# Side-chain replacements in a nanobody modelled against a MarR family regulator

The starting design is a 126-residue nanobody (VHH) that sits across helices, strands and loops of its target, a bacterial MarR family EPS-associated transcriptional regulator. All structures and outcomes here are computed predictions, not laboratory measurements.

Target sequence: MSPTQREFVKYKVLKAIEHNPNASQRELAKNLGVSLGSVNYCVKALVEKGFIKVENFIKSDNKKSYSYFITPRGVVEKGEITAQFLKTKMAEYDLLKAEISALKAEVADQTSAQD

Starting nanobody: QVQLVESGGGLVQPGGSLRLSCVASGFTFEDDPLIIMGWFRQAPGKEREGLSRILLAVDGSTSYSDSVKGRFTISRDNAKNTVYLQMNSLKPEDTAVYYCARFSLADAGDPDPDYWGQGTQVTVSS

Computed backbone of the complex, before any changes:
Amino acid sequence: MSPTQREFVKYKVLKAIEHNPNASQRELAKNLGVSLGSVNYCVKALVEKGFIKVENFIKSDNKKSYSYFITPRGVVEKGEITAQFLKTKMAEYDLLKAEISALKAEVADQTSAQD
Amino acid sequence: QVQLVESGGGLVQPGGSLRLSCVASGFTFEDDPLIIMGWFRQAPGKEREGLSRILLAVDGSTSYSDSVKGRFTISRDNAKNTVYLQMNSLKPEDTAVYYCARFSLADAGDPDPDYWGQGTQVTVSS
Repeated sequence: MSPTQREFVKYKVLKAIEHNPNASQRELAKNLGVSLGSVNYCVKALVEKGFIKVENFIKSDNKKSYSYFITPRGVVEKGEITAQFLKTKMAEYDLLKAEISALKAEVADQTSAQD
Repeated sequence: QVQLVESGGGLVQPGGSLRLSCVASGFTFEDDPLIIMGWFRQAPGKEREGLSRILLAVDGSTSYSDSVKGRFTISRDNAKNTVYLQMNSLKPEDTAVYYCARFSLADAGDPDPDYWGQGTQVTVSS
């Protein structure tokens, strides 16, 4: 997995935990379209860096015995990743826009020559 | 292979204290922050009861059942690969076999323990 792909998975996991702290790793893997091993590795790294914490409790009836919570440091990290991704996506958009403009010009030239 | 070995049980008078130890082998506490260690007990004629859990992460949270909250304290020593249960203000109803257990959070849903110790007897009696 490339560094960019790893950062994207980190961002998605942080965002998913922020919105649903009760999601299991298997649910995260399914929803994000990545392997359970990738989610497990990511969650371990996020806990070790203090970006998320795990609260555990003695099992109640049909309730989950643990939850993931994004920390204040995790919120800051998510914001930093978001900003970097926006910068990357804007650069990709500019390149695609230029490619489309070039193709439009070729089509216009081809059409004019036949007319 | 994972093994959990409890020790520190024995006979104690009501109001007394005991400290149970659970030495783990086959894995290292520092290597996996998503493991939970727990203490259970089973009194004669009763179902096994969860007492306390500790997450092995650096800032690992603890939790307690209502029956022991305020009297029992779970802790760990990573250098010794050991989890402890400090039991204070013991009562005759605390008489039971006490078990150490390991949970892994790498699975879906509400995890059951994947490994158990053989247990240590605690008897609270005059």

Numbering is sequential along each chain and follows no antibody scheme. In the binder's CDR1, Asp32 forms a salt bridge with target Lys44, while Pro33 and Leu34 rest on the same helix. CDR2 residues Arg53, Leu55 and Ser61, with framework Ser63, line the target segment from Val54 to Ile58. CDR3 reaches target Gln25, Arg26, Lys59, Ser65 and Tyr66. Each mutant is made from, and compared with, the best design so far, called the incumbent.

## D32K

The binding outlook for D32K is predicted to be negative. Binder Asp32 pairs with target Lys44, and the replacement would set one positive charge against another. Exchanging attraction for repulsion is a plausible cause, although the mutant cannot be placed reliably on the target. The starting design remains the incumbent.

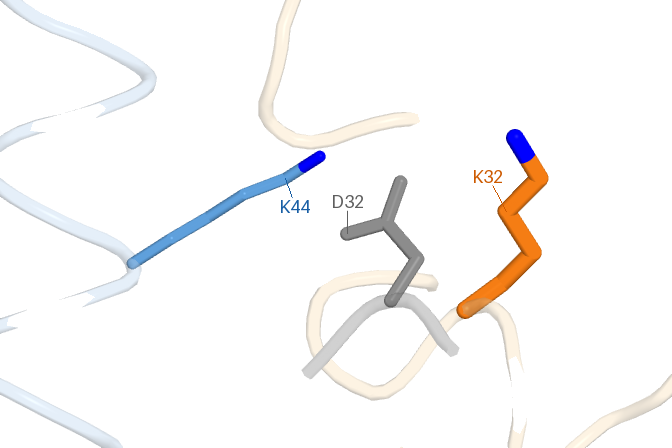
D32K beside target Lys44, with the old side chain in gray, the new one in orange and the target residue in blue. These views use one predicted model apiece and draw its polar contacts as dashes; some don't hold up in repeat predictions, and the text doesn't count them.

## L34F/G109F

In terms of predicted binding, L34F/G109F is a step backward from the incumbent. Binder Leu34 lies against target Val43 and Lys44, and the backbone of binder Gly109 hydrogen-bonds to target Tyr66. An aromatic ring could crowd either site, but the mutant has no dependable pose and the two effects cannot be separated. Neither replacement is kept.

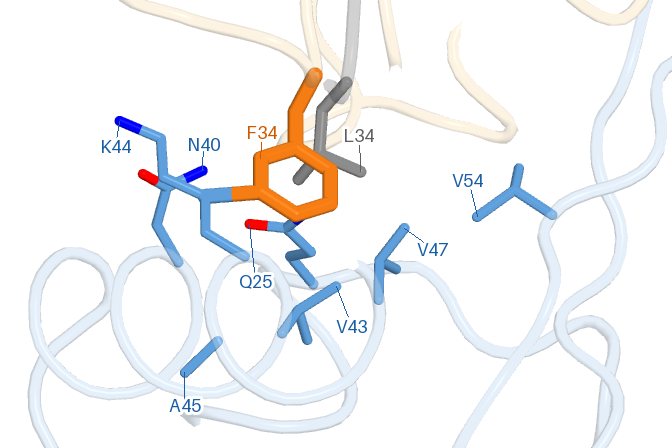
L34F among target Gln25, Asn40, Val43, Lys44, Ala45, Val47 and Val54.

## T28S/S61D

The T28S/S61D mutant is expected to be less able to bind the target. Binder Thr28 has no persistent contact, whereas Ser61 hydrogen-bonds to target Asn56 and to the backbone of Val54 and Asn56. A charged aspartate cannot donate a hydrogen bond as the serine hydroxyl does, which makes S61D the likelier cause. The mutant's placement is uncertain, and both replacements are dropped.

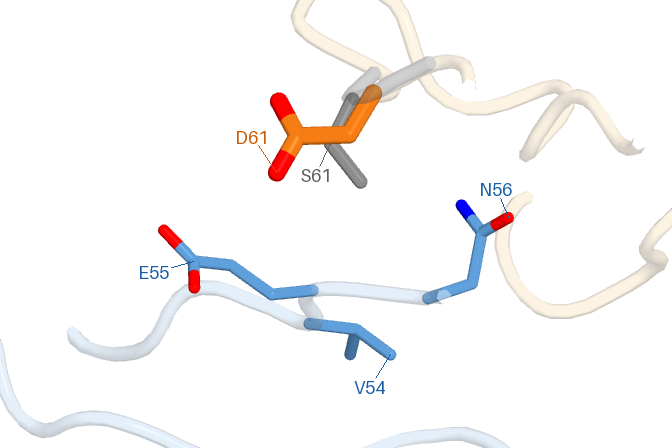
S61D next to target Val54, Glu55 and Asn56.

## D107E/G109D

The computed effect of D107E/G109D is favorable for binding. Binder Asp107 only grazes target Tyr66, while Glu107 makes a hydrogen bond through its backbone to target Arg26. Binder Asp109 keeps the glycine's backbone bond to target Tyr66 and also touches and hydrogen-bonds to target Ser24. Elsewhere, binder Asp112 gains a salt bridge with target Lys59, and binder Ala108 loses contact with target Arg26.

The added polar contacts appear to outweigh the closeness of Asp109 to the like-charged target Glu27, though neither replacement can be credited alone. This mutant becomes the incumbent.

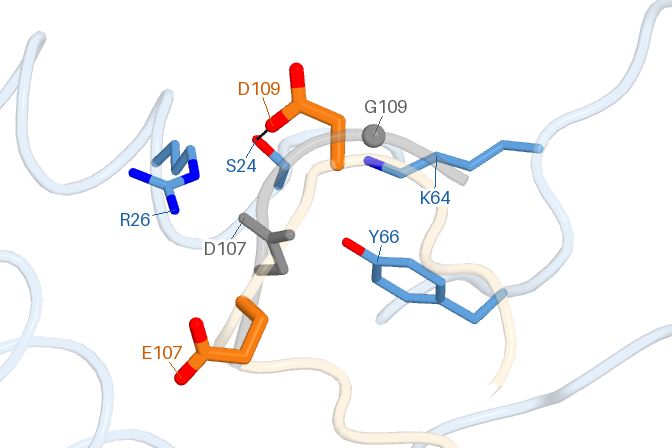
D107E and G109D with target Ser24, Arg26, Lys64 and Tyr66.

## S61T/E107D

For S61T/E107D, the modelled binding outlook is negative. Threonine retains the hydroxyl of binder Ser61, but its extra methyl group may disturb the hydrogen bonds to target Val54 and Asn56. E107D restores the shorter acid where the binder backbone now bonds to target Arg26. No trustworthy pose emerges, and either replacement could be responsible. The incumbent keeps Ser61 and Glu107.

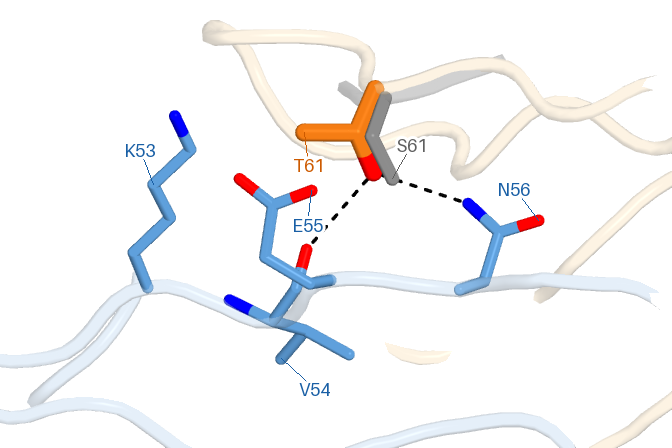
S61T beside target Lys53, Val54, Glu55 and Asn56.

## F103W

In terms of binding, F103W is a predicted improvement over the incumbent. Neither ring at binder position 103 makes steady contact with the target, so direct contacts do not explain the result. Elsewhere, binder Arg53 gains hydrogen bonds to target Asn56 and the Ser65 backbone while losing its bond to the Phe57 backbone. Binder Ser63 settles against target Asn56 and releases the Ile58 backbone. The larger ring may act indirectly, by adjusting how the loops sit. Trp103 is carried forward.

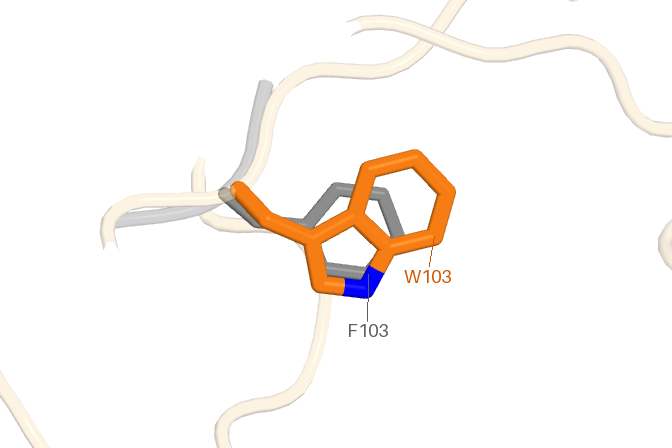
F103W, with no target residue near enough to be drawn.

## L55E/E107K

The L55E/E107K mutant is predicted to be far less able to bind. Binder Leu55 makes a nonpolar contact with target Val54, where a glutamate would probably shed water without finding a partner. Position 107 bonds through its backbone to target Arg26, so a lysine there could bring like charges together. Both explanations are tentative because the mutant's position on the target is unresolved. The incumbent stands.

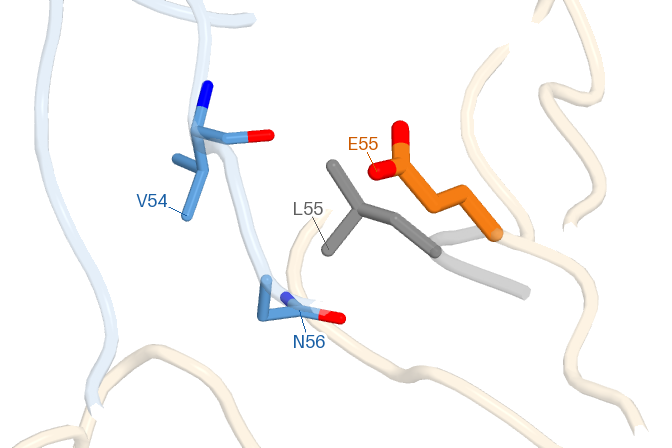
L55E with target Val54 and Asn56.

## S104D/A106K

S104D/A106K has a favorable computed effect on binding. Binder Ala106 only brushes target Gln25, Leu36 and Asn40. Lys106 lies against Leu36 and Asn40 and adds a hydrogen bond from its backbone to target Arg26, suggesting that its long side chain covers surface alanine can hardly reach. Binder Arg53 regains its bond to the target Phe57 backbone, while binder Pro33 loses contact with target Val47.

Position 104 has no lasting contact as serine or aspartate, but an indirect contribution cannot be excluded. Both replacements enter the incumbent.

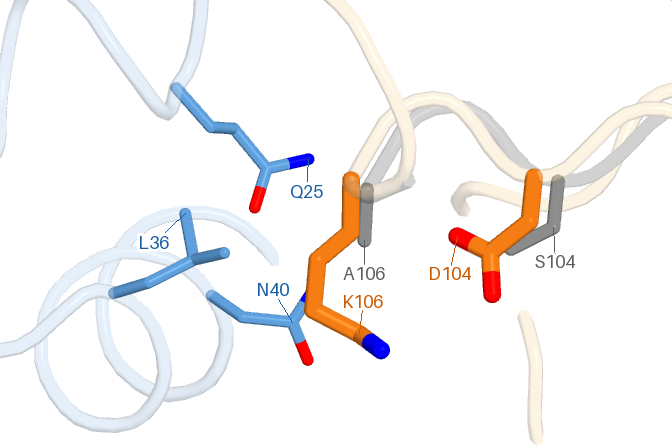
S104D and A106K with target Gln25, Leu36 and Asn40.

## R53L

The predicted binding outlook for R53L is strongly negative. Binder Arg53 hydrogen-bonds to target Asn56 and Ser65 and to the backbone of Phe57 and Ser65, while resting against Ile58. Leucine touches Asn56, Phe57 and Ile58, but its side chain cannot form hydrogen bonds, which probably accounts for the loss.

The disturbance extends to CDR1, where binder Asp32 loses its salt bridge and Pro33 and Ile36 lose contacts. New nonpolar contacts, from binder Leu34 to target Val47 and binder Leu105 to target Val54, evidently do not compensate. Arg53 stays.

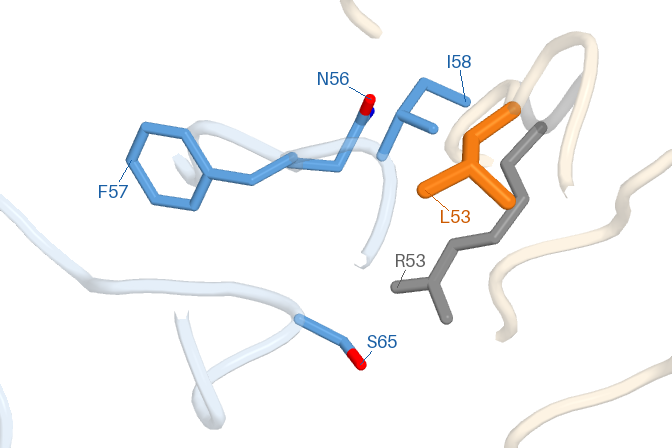
R53L among target Asn56, Phe57, Ile58 and Ser65.

## R53L/D109T

In terms of modelled binding, R53L/D109T is a large step backward. Besides removing the arginine's hydrogen-bond donors, it alters binder Asp109, which engages target Ser24, Lys64 and Tyr66. Threonine would remove the like charge near target Glu27, but the mutant has no reliable pose in which to assess this. Since R53L alone is already very costly, little can be inferred about D109T. Neither is adopted.

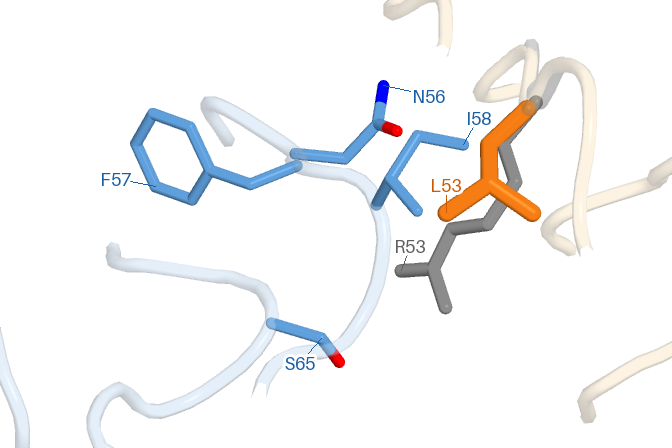
R53L with target Asn56, Phe57, Ile58 and Ser65, shown with the mutant laid onto the incumbent's pose.

## R53L/T62S

R53L/T62S is expected to leave the nanobody much less able to bind. Binder Leu53 again meets target Asn56, Phe57 and Ile58 without hydrogen bonds, and position 62 only skims Asn56 as either residue. Binder Glu107 gains a salt bridge with target Arg26, but binder Ser61 loses its bond to the target Val54 backbone. The missing arginine is the probable cause, and the incumbent is unchanged.

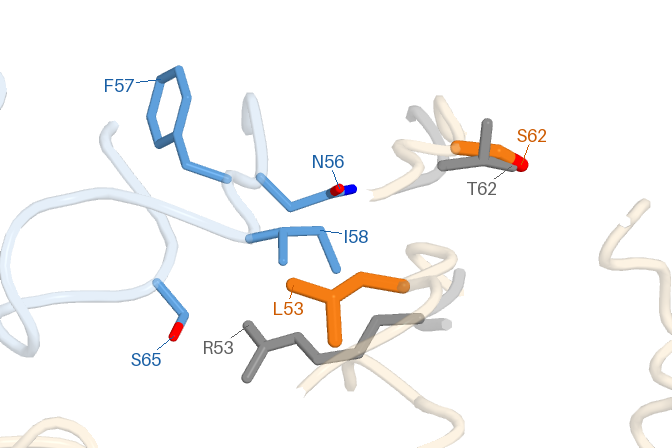
R53L and T62S with target Asn56, Phe57, Ile58 and Ser65.

## R53L/V58G

The predicted effect of R53L/V58G is highly unfavorable for binding. Binder position 58 has no consistent target contact as valine or glycine, and Leu53 again offers only packing. The salt bridge from binder Asp32 to target Lys44 disappears, as does the bond from binder Ser61 to the target Asn56 backbone. Glycine might loosen CDR2, but R53L suffices to explain the result. The mutant is set aside.

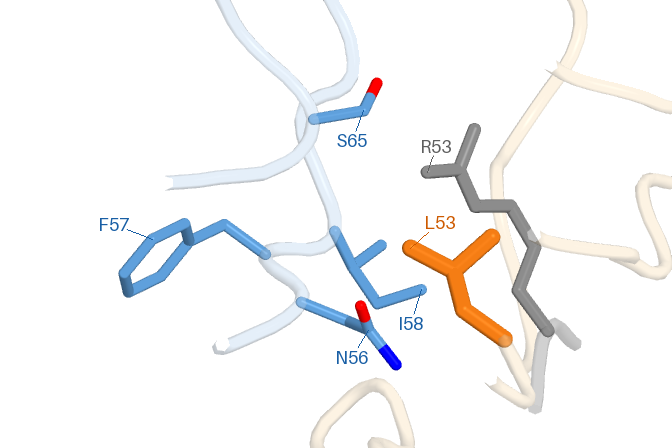
R53L beside target Asn56, Phe57, Ile58 and Ser65.

## T62S

The computed binding outlook for T62S is neutral. Threonine and serine at binder position 62 both make only glancing contact with target Asn56, so the methyl group seems to matter little. This supports attributing the loss in R53L/T62S to the leucine. The incumbent retains Thr62.

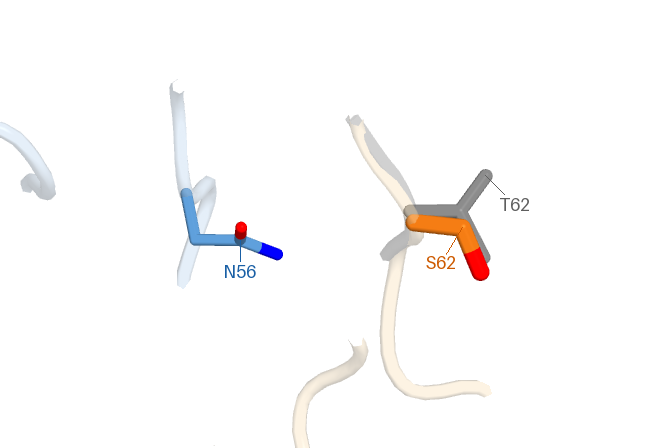
T62S next to target Asn56.

## D32Q/R53L

In predicted binding, D32Q/R53L falls far behind the incumbent. Neutral Gln32 gives up the binder's salt bridge to target Lys44 and finds no stable contact in its place. Binder Leu53 touches target Asn56 and Ile58 without the arginine's hydrogen bonds. Binder Leu34 and Leu105 gain nonpolar contacts, which again seem a poor substitute for the polar ones. The share due to D32Q is unclear, and neither replacement is kept.

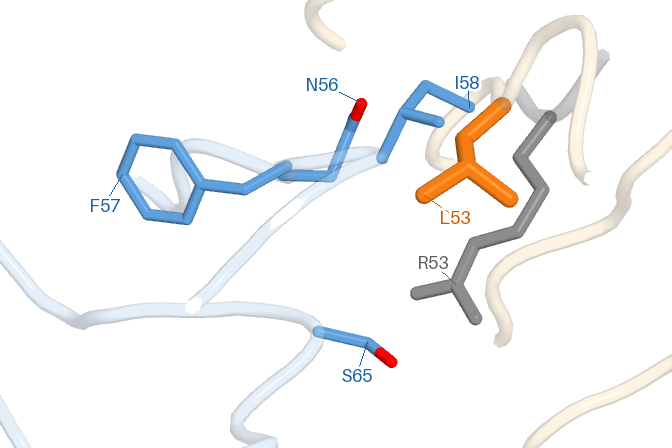
R53L with target Asn56, Phe57, Ile58 and Ser65.

## R53L/L56A

The R53L/L56A mutant is modelled as far less able to bind. Binder position 56 has no regular contact before or after, while Leu53 rests against target Asn56, Ile58 and Lys64. Binder Glu107 gains a salt bridge with target Arg26. Binder Asp109 is no longer close to target Glu27, but it loses its packing against Ser24 and its backbone bond to Tyr66. Loss of the Arg53 hydrogen bonds remains the simplest explanation, and the incumbent is retained.

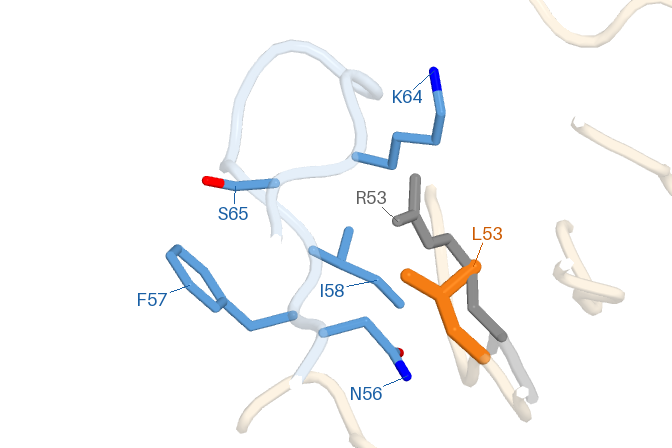
R53L among target Asn56, Phe57, Ile58, Lys64 and Ser65.

## The final design

The best design overall is F103W/S104D/A106K/D107E/G109D, with every replacement in CDR3. It is predicted to bind far better than the starting design, and its interface is modelled with confidence.

Final nanobody: QVQLVESGGGLVQPGGSLRLSCVASGFTFEDDPLIIMGWFRQAPGKEREGLSRILLAVDGSTSYSDSVKGRFTISRDNAKNTVYLQMNSLKPEDTAVYYCARWDLKEADDPDPDYWGQGTQVTVSS

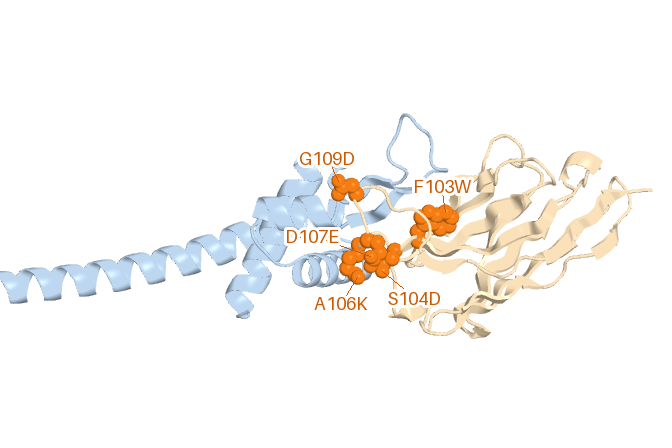
The whole final complex, with the target in pale blue, the binder in pale orange and the side chains that differ from the start as orange spheres.

## What the target wants from a binder

The predictions favor a binder that hydrogen-bonds to the target segment around Asn56 and the loop at Ser65. The clearest preference is at binder position 53, where the long, hydrogen-bond-donating arginine does far better than leucine. An acid at position 32, facing target Lys44, is preferred to lysine. On the weaker evidence of paired replacements, the predictions also favor a small hydroxyl at 61 and leucines at 34 and 55, against target Val43 and Val54 respectively.

In CDR3, they favor tryptophan at 103, the pair Asp104 and Lys106, with the lysine reaching target Leu36 and Asn40, and the acids Glu107 and Asp109 near target Arg26 and Ser24. Binder position 62 accepts threonine or serine. Mutants with a bulky ring at 34 and 109, an acid at 55 and a base at 107, or a charged or branched residue at 61 are disfavored, though individual blame is uncertain. Above all, the predictions argue against trading the hydrogen bonds of binder Arg53 for nonpolar contact.